# Minibinder mutations against FlaR

The target was the DNA topology modulation protein FlaR from Bacillales.

Target sequence: METNLPNKIHIIGSIGSGKTTLAKELSAQLNTPFYELDNVVWKRRNNGDVRRTEQERDDYLRSIVTNEKWIVEGVHHKWVSPSFHHADLIIFLNTNITKRKMRIMTRFIKQKIGVEKSNYKPSLKILKDLYHYNTVFENESKSEILNLLTPYNDKLKMIRNSSEVVEYFKKLTEKH

Starting binder sequence: QEKEVTDEEFEKAIVEYLLKLIKEYGFNENNPKFQQFLEMFDDYVKNGKPATEGWKELLELAKQ

Modelled complex:
């Protein structure tokens, strides 16, 4: 039985791009575990998250990407080359910046009124920080990421609308 | 007479205004009021606490 379904997927995109939602949907469609890079950087704890050392972070990423099937998603690009190397498919989620800004605002409101859980107390400072990181991504990180991805052009897919990817894989999995 | 806006007052105004927009229009990225708000917030991120007339209406909502 031969399929063209990827086993190892790296999703990279800015805050508010929809990368986590895409990762969750693909995980369900492909029966593949997914991992948020923020959870590779941070140990999640009840009293507050603890940042891993660079060595611990890199070891954890390596333990993920050497498996047979995985989905990884995140905004990080400077330390994730093992993931790019091992991936069967790299998705660059280039969602419109206005849509990303609206998603950041939506999340802030949902967290503020208690509809959505948050690892931190939602605040204006955090909201401002998320906007700042989004701007840095657009002006600086995007070009750095594209340069890093040049060797992987054969497995790179640029998308602006994650629903197209979800529907594509849904149809492929239904054929099998 | 210009009055300084505290961070708490500004946060309250943002929450109240966004809730009002969501209630009236849903999250519609093509709605000019959402686009206008995002532009005002971009200015806030770049330049700090707002001084524009638009923020006066948000602040009045927050004080109620």
């Amino acid at each position: 039985m031969e399929t063209n379904l990827p086993n190892k997927i790296h999703i990279i995109g800015s805050i508010g791009s929809g990368k986590t939602t895409l990762a969750k949907e693909l995980s369900a469609q492909l029966n593949t575990p997914f991992y948020e890079l923020d959870n590779v950087v941070w140990k999640r704890r009840n009293n507050g998250d603890v940042r891993r050392t660079e060595q611990e972070r890199d070891d954890y990423l390596r333990s993920i990407v050497t498996n047979e099937k995985w989905i990884v998603e995140g905004v990080h690009h400077k330390w994730v080359s093992p993931s790019f190397h091992h991936a069967d498919l790299i998705i660059f989620l280039n969602t419109n910046i206005t849509k990303r800004k609206m998603r950041i605002m939506t999340r802030f409101i949902k967290q503020k009124i208690g509809v959505e859980k948050s690892n931190y107390k939602p605040s204006l400072k955090i909201l401002k920080d998320l906007y700042h990181y989004n701007t840095v991504f657009e002006n600086e990180s995007k070009s750095e990421i594209l340069n890093l991805l040049t060797p992987y052009n054969d497995k790179l897919k640029m998308i602006r609308n994650s629903s197209e990817v979800v529907e594509y894989f849904k149809k492929l999995t239904e054929k099998h | 007479q210009e009055k300084e806006v505290t961070d708490e007052e500004f946060e309250k105004a943002i929450v109240e205004y966004l809730l009002k927009l969501i209630k009236e229009y849903g999250f519609n990225e093509n709605n000019p009021k959402f686009q206008q708000f995002l532009e005002m917030f971009d200015d806030y991120v770049k330049n700090g606490k707002p001084a524009t007339e638009g923020w006066k209406e948000l602040l009045e909502l927050a004080k109620q």

The structures and binding changes described here were all predicted by computation, not measured.

Round 1. With Phe27 to Pro, the binder was predicted to hold the target more tightly. The loop phenylalanine had rested against target Met102 and Thr106, which proline only grazed. Elsewhere, binder Glu29 picked up target Thr98 and binder Asp42 picked up target Tyr131. Proline restricts the backbone, so it may have set the loop in a shape that seated the binder better. This variant became the running best.

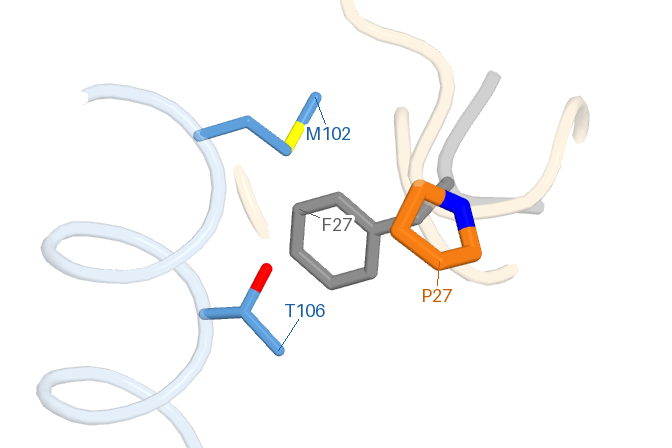
Phe27 to Pro beside target Met102 and Thr106, with the old side chain gray, the new one orange and target residues blue. Here and below, any dashes link polar atoms that lie close in one sampled model; some don't hold up in repeat predictions, and the text doesn't count them.

Round 2. When the binder carried Leu21 to Phe, Ile22 to Leu and Leu38 to Phe, its predicted affinity rose. In helix 2, Leu38 had touched target Lys101 and Tyr131, whereas the larger phenylalanine spread across Thr98, Lys101 and Met102. In helix 1, position 22 went from brushing target Thr106 to lying against the hydrophobic Met102 and Ile109. Position 21 had no lasting contact either way, and binder Leu19 lost its packing with target Ile113. Better coverage of Met102 was a plausible cause, although no mutation was isolated. All three were carried forward.

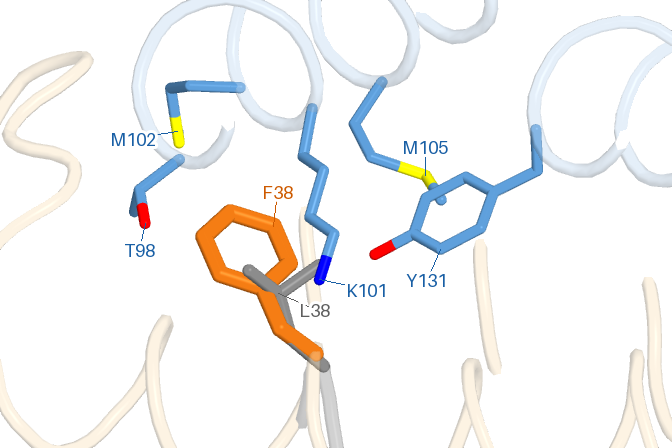
Leu38 to Phe among target Thr98, Lys101, Met102, Met105 and Tyr131.

Round 3. Glu11 to Ile, Glu29 to Asn and Tyr44 to Trp were predicted to strongly disfavor complex formation. The variant could not be placed reliably on the target. Binder Glu11 had formed a salt bridge with target Lys112 and a hydrogen bond to the backbone of Leu124, and an isoleucine side chain can make neither. Changing Glu29, which had met target Thr98, Lys99 and Met102, or enlarging Tyr44 beside target Leu124 and Lys128 could also have mattered. None was kept.

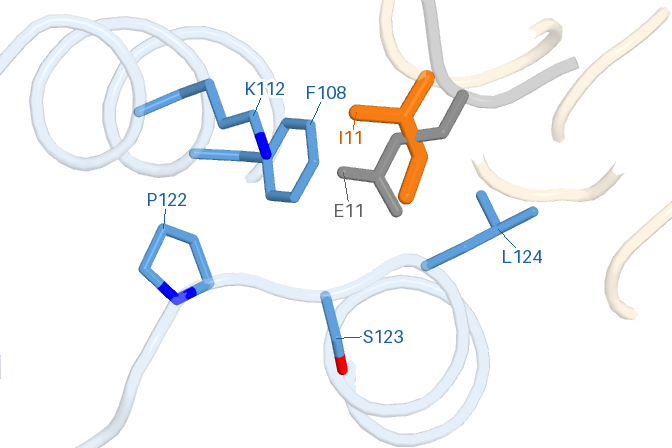
Glu11 to Ile near target Phe108, Lys112 and Leu124.

Round 4. Versus the running best, a variant with Glu11 to Asp, Val15 to Met, Leu18 to Met and Gln35 to Ala was modelled to bind far worse, and was dropped. No dependable binding position emerged. Aspartate kept the charge at position 11 but may have been too short to reach its partners. The longer methionines might also have fitted poorly where Val15 and Leu18 had covered the target helix from Met105 to Lys112. Binder Gln35 had only skimmed target Thr98.

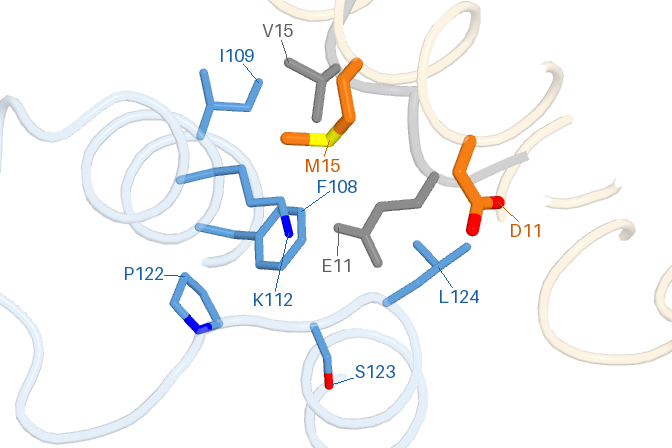
Glu11 to Asp and Val15 to Met near target Phe108, Ile109, Lys112 and Leu124.

Round 5. For Phe10 to Leu, Ile14 to Met, Leu22 to Ile and Asn28 to Thr, the predicted outcome was a large loss of affinity. Leu10 still met target Leu124, Met14 now leaned on target Met105 and Leu124, and Thr28 gained a hydrogen bond to target Thr106. However, position 22 let go of target Met102 and Ile109, while binder Val15, Pro27 and Glu29 lost target Ile109, Met102 and Thr98, respectively. The new contacts apparently did not make up for that lost packing, and the running best stayed.

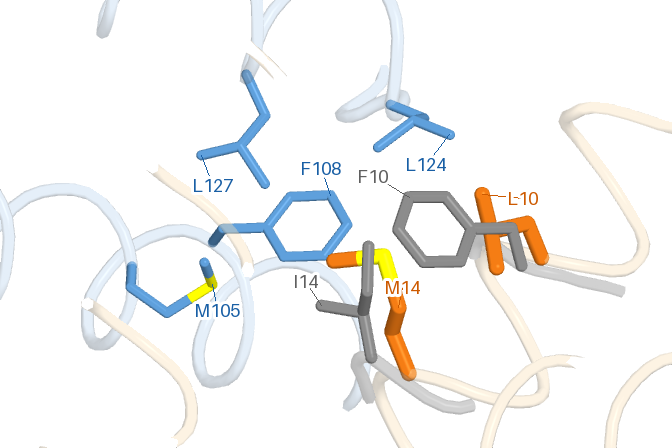
Ile14 to Met and Phe10 to Leu beside target Met105, Phe108, Leu124 and Leu127.

Round 6. The expectation from modelling was that Glu11 to Asp, Leu19 to Ile and Val45 to Arg greatly weakened binding. The complex had no trustworthy arrangement. The acid at position 11 was shortened again, and Val45, which had nestled against target Lys128 and Tyr131, became a long, positive residue that the lysine might repel. Binder Leu19 had been in only faint contact with target Ile109 and Ile113. The set was discarded.

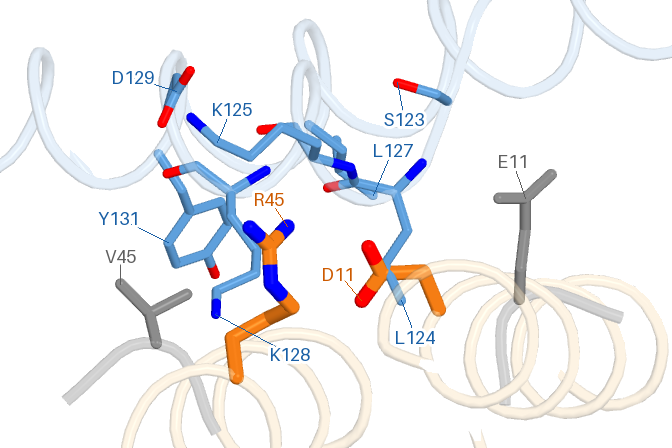
Glu11 to Asp and Val45 to Arg, overlaid on the earlier design's pose, near target Leu124, Lys128 and Tyr131.

Round 7. With Leu19 to Phe, Glu29 to Arg and Phe38 to Tyr, the binder appeared in the prediction to bind much less tightly. Its placement was uncertain, leaving only the old contacts as clues. Arginine reversed the charge next to target Lys99, tyrosine added a polar hydroxyl to a ring lying against target Thr98, Lys101 and Met102, and Phe19 added bulk near target Ile109. Any of these could have hurt, and none was retained.

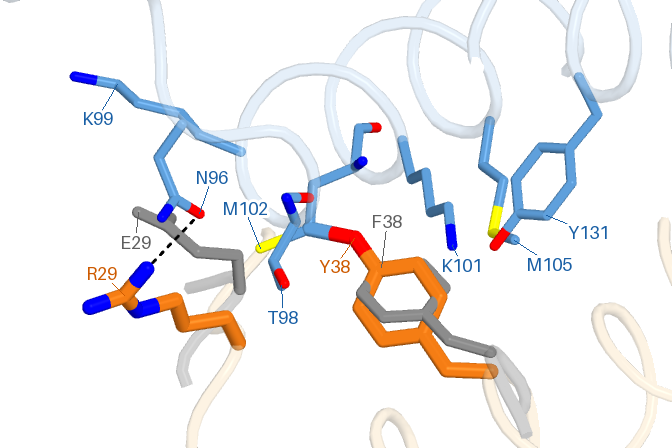
Phe38 to Tyr and Glu29 to Arg near target Thr98, Lys99, Lys101 and Met102.

Round 8. When the binder carried Glu11 to Tyr, Glu29 to Asp and Tyr44 to Phe, its computed affinity fell sharply. No convincing complex was found. Tyrosine could not replace the salt bridge from Glu11 to target Lys112, which made it a reasonable suspect. The shorter acid near target Lys99 and the loss of a hydroxyl near target Lys128 could not be ruled out, however. The running best was unchanged.

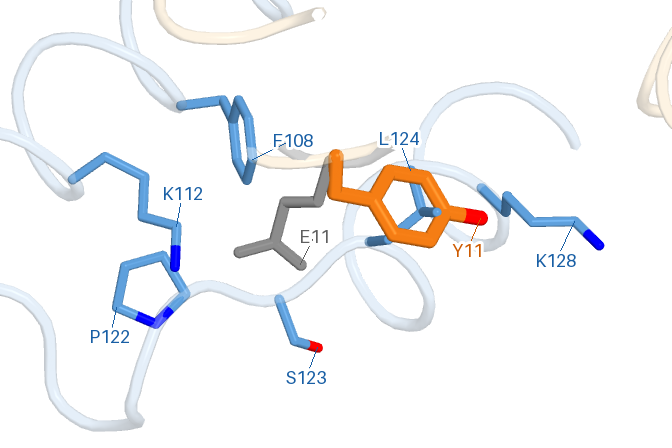
Glu11 to Tyr, overlaid on the earlier design's pose, near target Phe108, Lys112 and Leu124.

Round 9. Tyr17 to Phe and Phe34 to Ala likely favored complex formation, according to the prediction. Position 17 had no persistent target contact before or after. Phe34 had pressed on target Met102, which alanine hardly reached, but binder Phe21 now met that methionine. Binder Leu19 and Leu22 also gained target Ile113 and Thr106, respectively. Removing a bulky ring from helix 2 may have let helix 1 settle closer. Both mutations joined the running best.

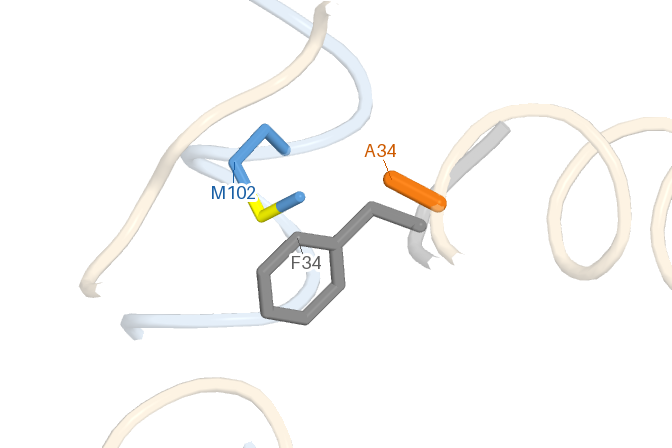
Phe34 to Ala beside target Met102.

Round 10. Versus the running best, Ile14 to Val was predicted to bind about equally well. Isoleucine had only brushed target Phe108 and Leu124, and valine only brushed Leu127, which suggested that this helix 1 position added little to the interface. Binder Leu19 lost its packing against target Ile113 at no evident cost. Ile14 was kept.

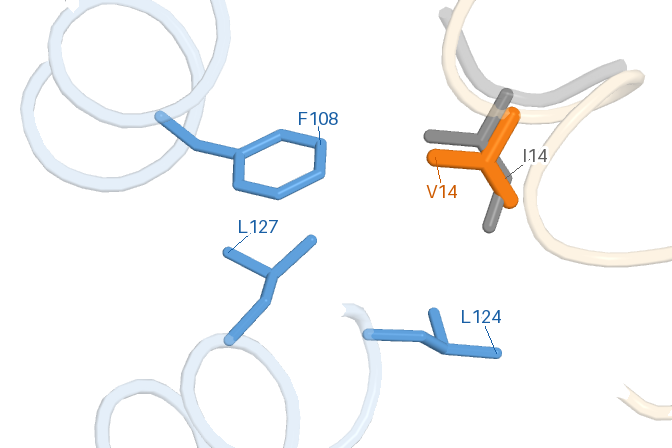
Ile14 to Val near target Phe108, Leu124 and Leu127.

Round 11. For Leu19 to Thr, Leu22 to Ile, Asn28 to Met and Phe38 to Tyr, the prediction was a steep drop in affinity. The two leucines had together covered target Thr106, Ile109 and Ile113, while their replacements made only glancing contact. Tyr38 kept target Met102 but traded Thr98 and Lys101 for Met105, and Met28 found no stable partner. Binder Phe21 and Pro27 came off target Met102, and binder Glu29 came off Thr98. The hold along this target helix seemed to have loosened, and the variant was set aside.

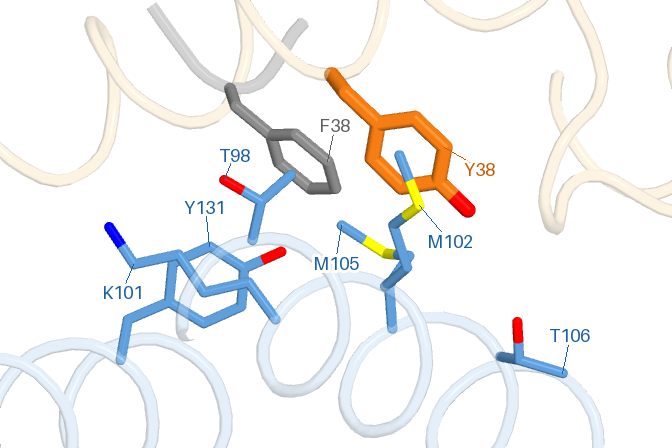
Phe38 to Tyr among target Thr98, Lys101, Met102 and Met105.

Round 12. Phe41 to Glu was expected to weaken binding severely. The ring had reached from helix 2 into a largely hydrophobic patch formed by target Met105, Leu124, Leu127, Lys128 and Tyr131. With glutamate, the binder had no reliable position on the target, probably because the ring's packing was gone and a charge is costly to bury. As a lone mutation, this tied the loss directly to position 41. Phe41 stayed.

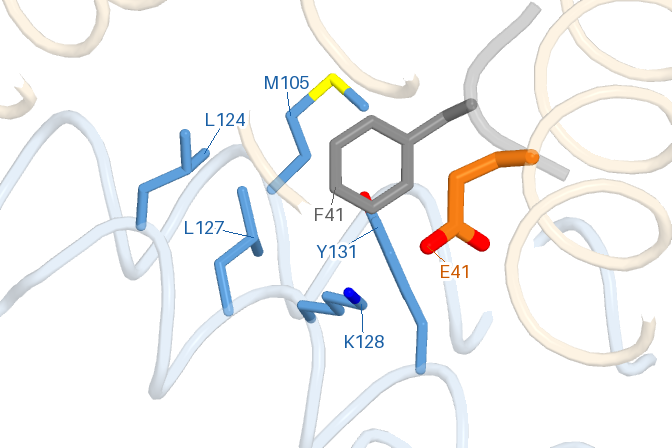
Phe41 to Glu among target Met105, Leu124, Leu127, Lys128 and Tyr131.

Round 13. With Asn31 to His, Lys33 to Leu, Ala51 to Thr and Ala62 to Ile, the modelled binder bound more tightly. Positions 31 and 51 lay in loops, 33 in helix 2 and 62 in helix 3. None consistently touched the target before or after, so the contacts did not explain the gain. All four were carried forward.

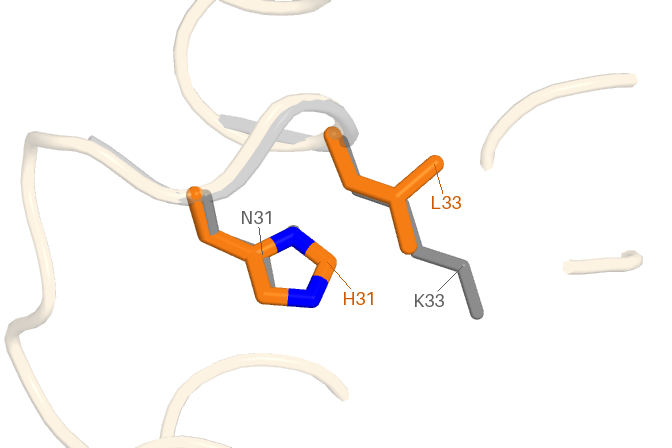
Asn31 to His and Lys33 to Leu, with no target residue near enough to draw.

Round 14. When the binder carried Leu18 to Ile, Pro27 to Phe and Phe41 to Lys, its predicted affinity fell far below that of the running best. The bound arrangement was unresolved. Lysine, like glutamate earlier, put a charge where Phe41 had filled the hydrophobic patch, a likely source of the loss. The variant also removed the loop proline from beside target Met102 and changed the branching of the residue against target Met105 and Ile109. It was not kept.

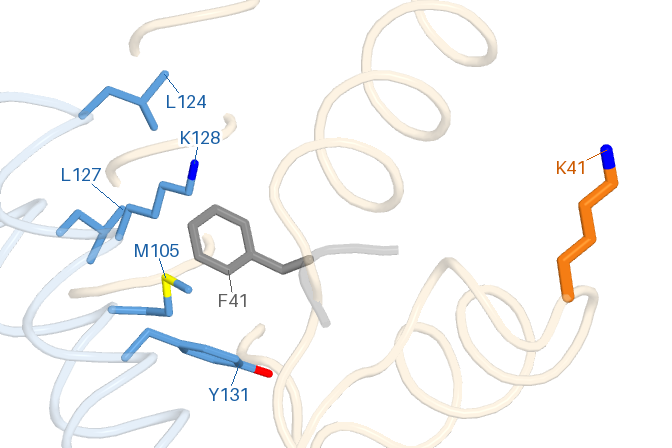
Phe41 to Lys, overlaid on the earlier design's pose, among target Met105, Leu124, Leu127 and Tyr131.

Round 15. Phe10 to Met, Ile14 to Val, Phe37 to Gln and Phe41 to Tyr were computed to heavily disfavor complex formation. Again the binder could not be positioned with confidence. Val14 had been tolerated alone, which pointed toward the phenylalanines. Phe10 had rested on target Leu124, Phe37 on target Met105, and Phe41 on both. An amide at 37 and a hydroxyl at 41 may have suited that greasy surface poorly. The running best stood.

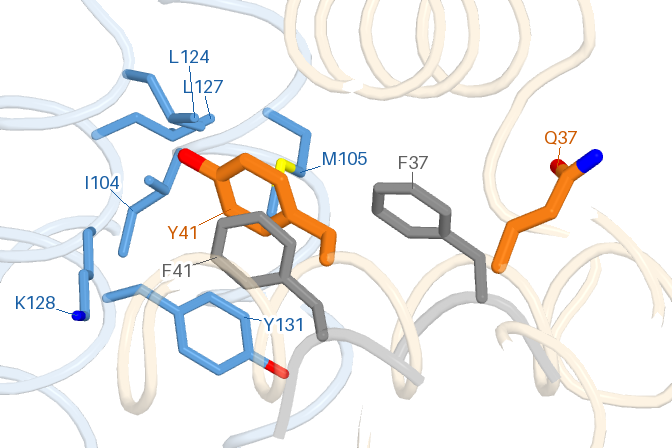
Phe41 to Tyr and Phe37 to Gln, overlaid on the earlier design's pose, near target Met105, Leu124 and Tyr131.

Round 16. The prediction was that Phe38 to Gln weakened binding. Glutamine still met target Lys101 and hydrogen bonded to Tyr131, as the Phe38 backbone had, but it gave up Thr98 and Met102. Binder Asp42 lost its hydrogen bond and packing with target Tyr131, and binder Phe41 lost target Lys128, although binder Ile14 gained target Leu124. The ring seemed both to cover the target and to help seat its neighbors on helix 2. Phe38 was retained.

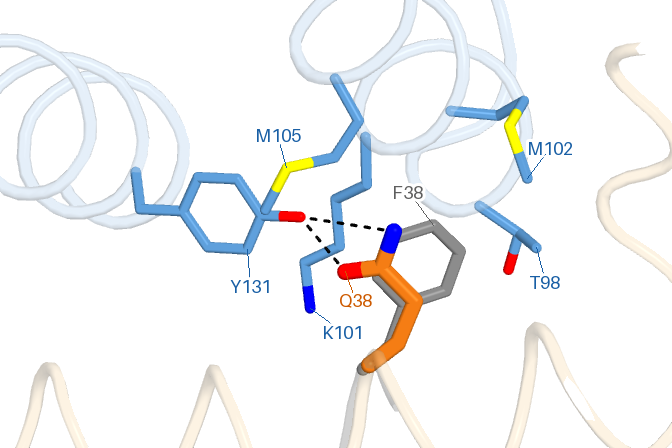
Phe38 to Gln among target Thr98, Lys101, Met102, Met105 and Tyr131.

The best design overall came from round 13. It combined the mutations of rounds 1, 2, 9 and 13, had a confidently modelled interface, and was predicted to bind far better than the start.

Final binder sequence: QEKEVTDEEFEKAIVEFLLKFLKEYGPNENHPLAQQFFEMFDDYVKNGKPTTEGWKELLELIKQ

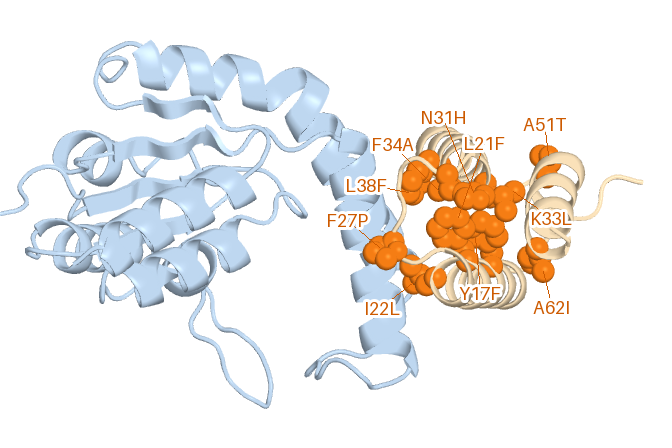
The whole final complex, with the target pale blue, the binder pale orange and side chains that differ from the start as orange spheres.

The predictions favored a binder that laid hydrophobic side chains along target Met102, Met105 and Ile109 and across the neighboring Leu124, Leu127 and Tyr131. The clearest preferences, each supported by a single mutation, were for phenylalanine at binder position 41 and, less sharply, at 38. Binder Phe10, Val15, Leu18, Leu19, Phe21, Leu22, Phe37, Tyr44 and Val45 completed that face. Proline was favored over phenylalanine at 27, and a small residue was compatible with position 34.

Around this face, the favored design set acids against target lysines: Glu11 bridged to Lys112, Asp42 bridged to Lys101, and Glu29 lay beside Lys99. The predictions argued against a charge at position 41 or glutamine at 38. Every variant that replaced Glu11 or Glu29, returned Leu22 to isoleucine, or put tyrosine at 38 or 41 was also predicted to bind far worse, although those mutations always came with others.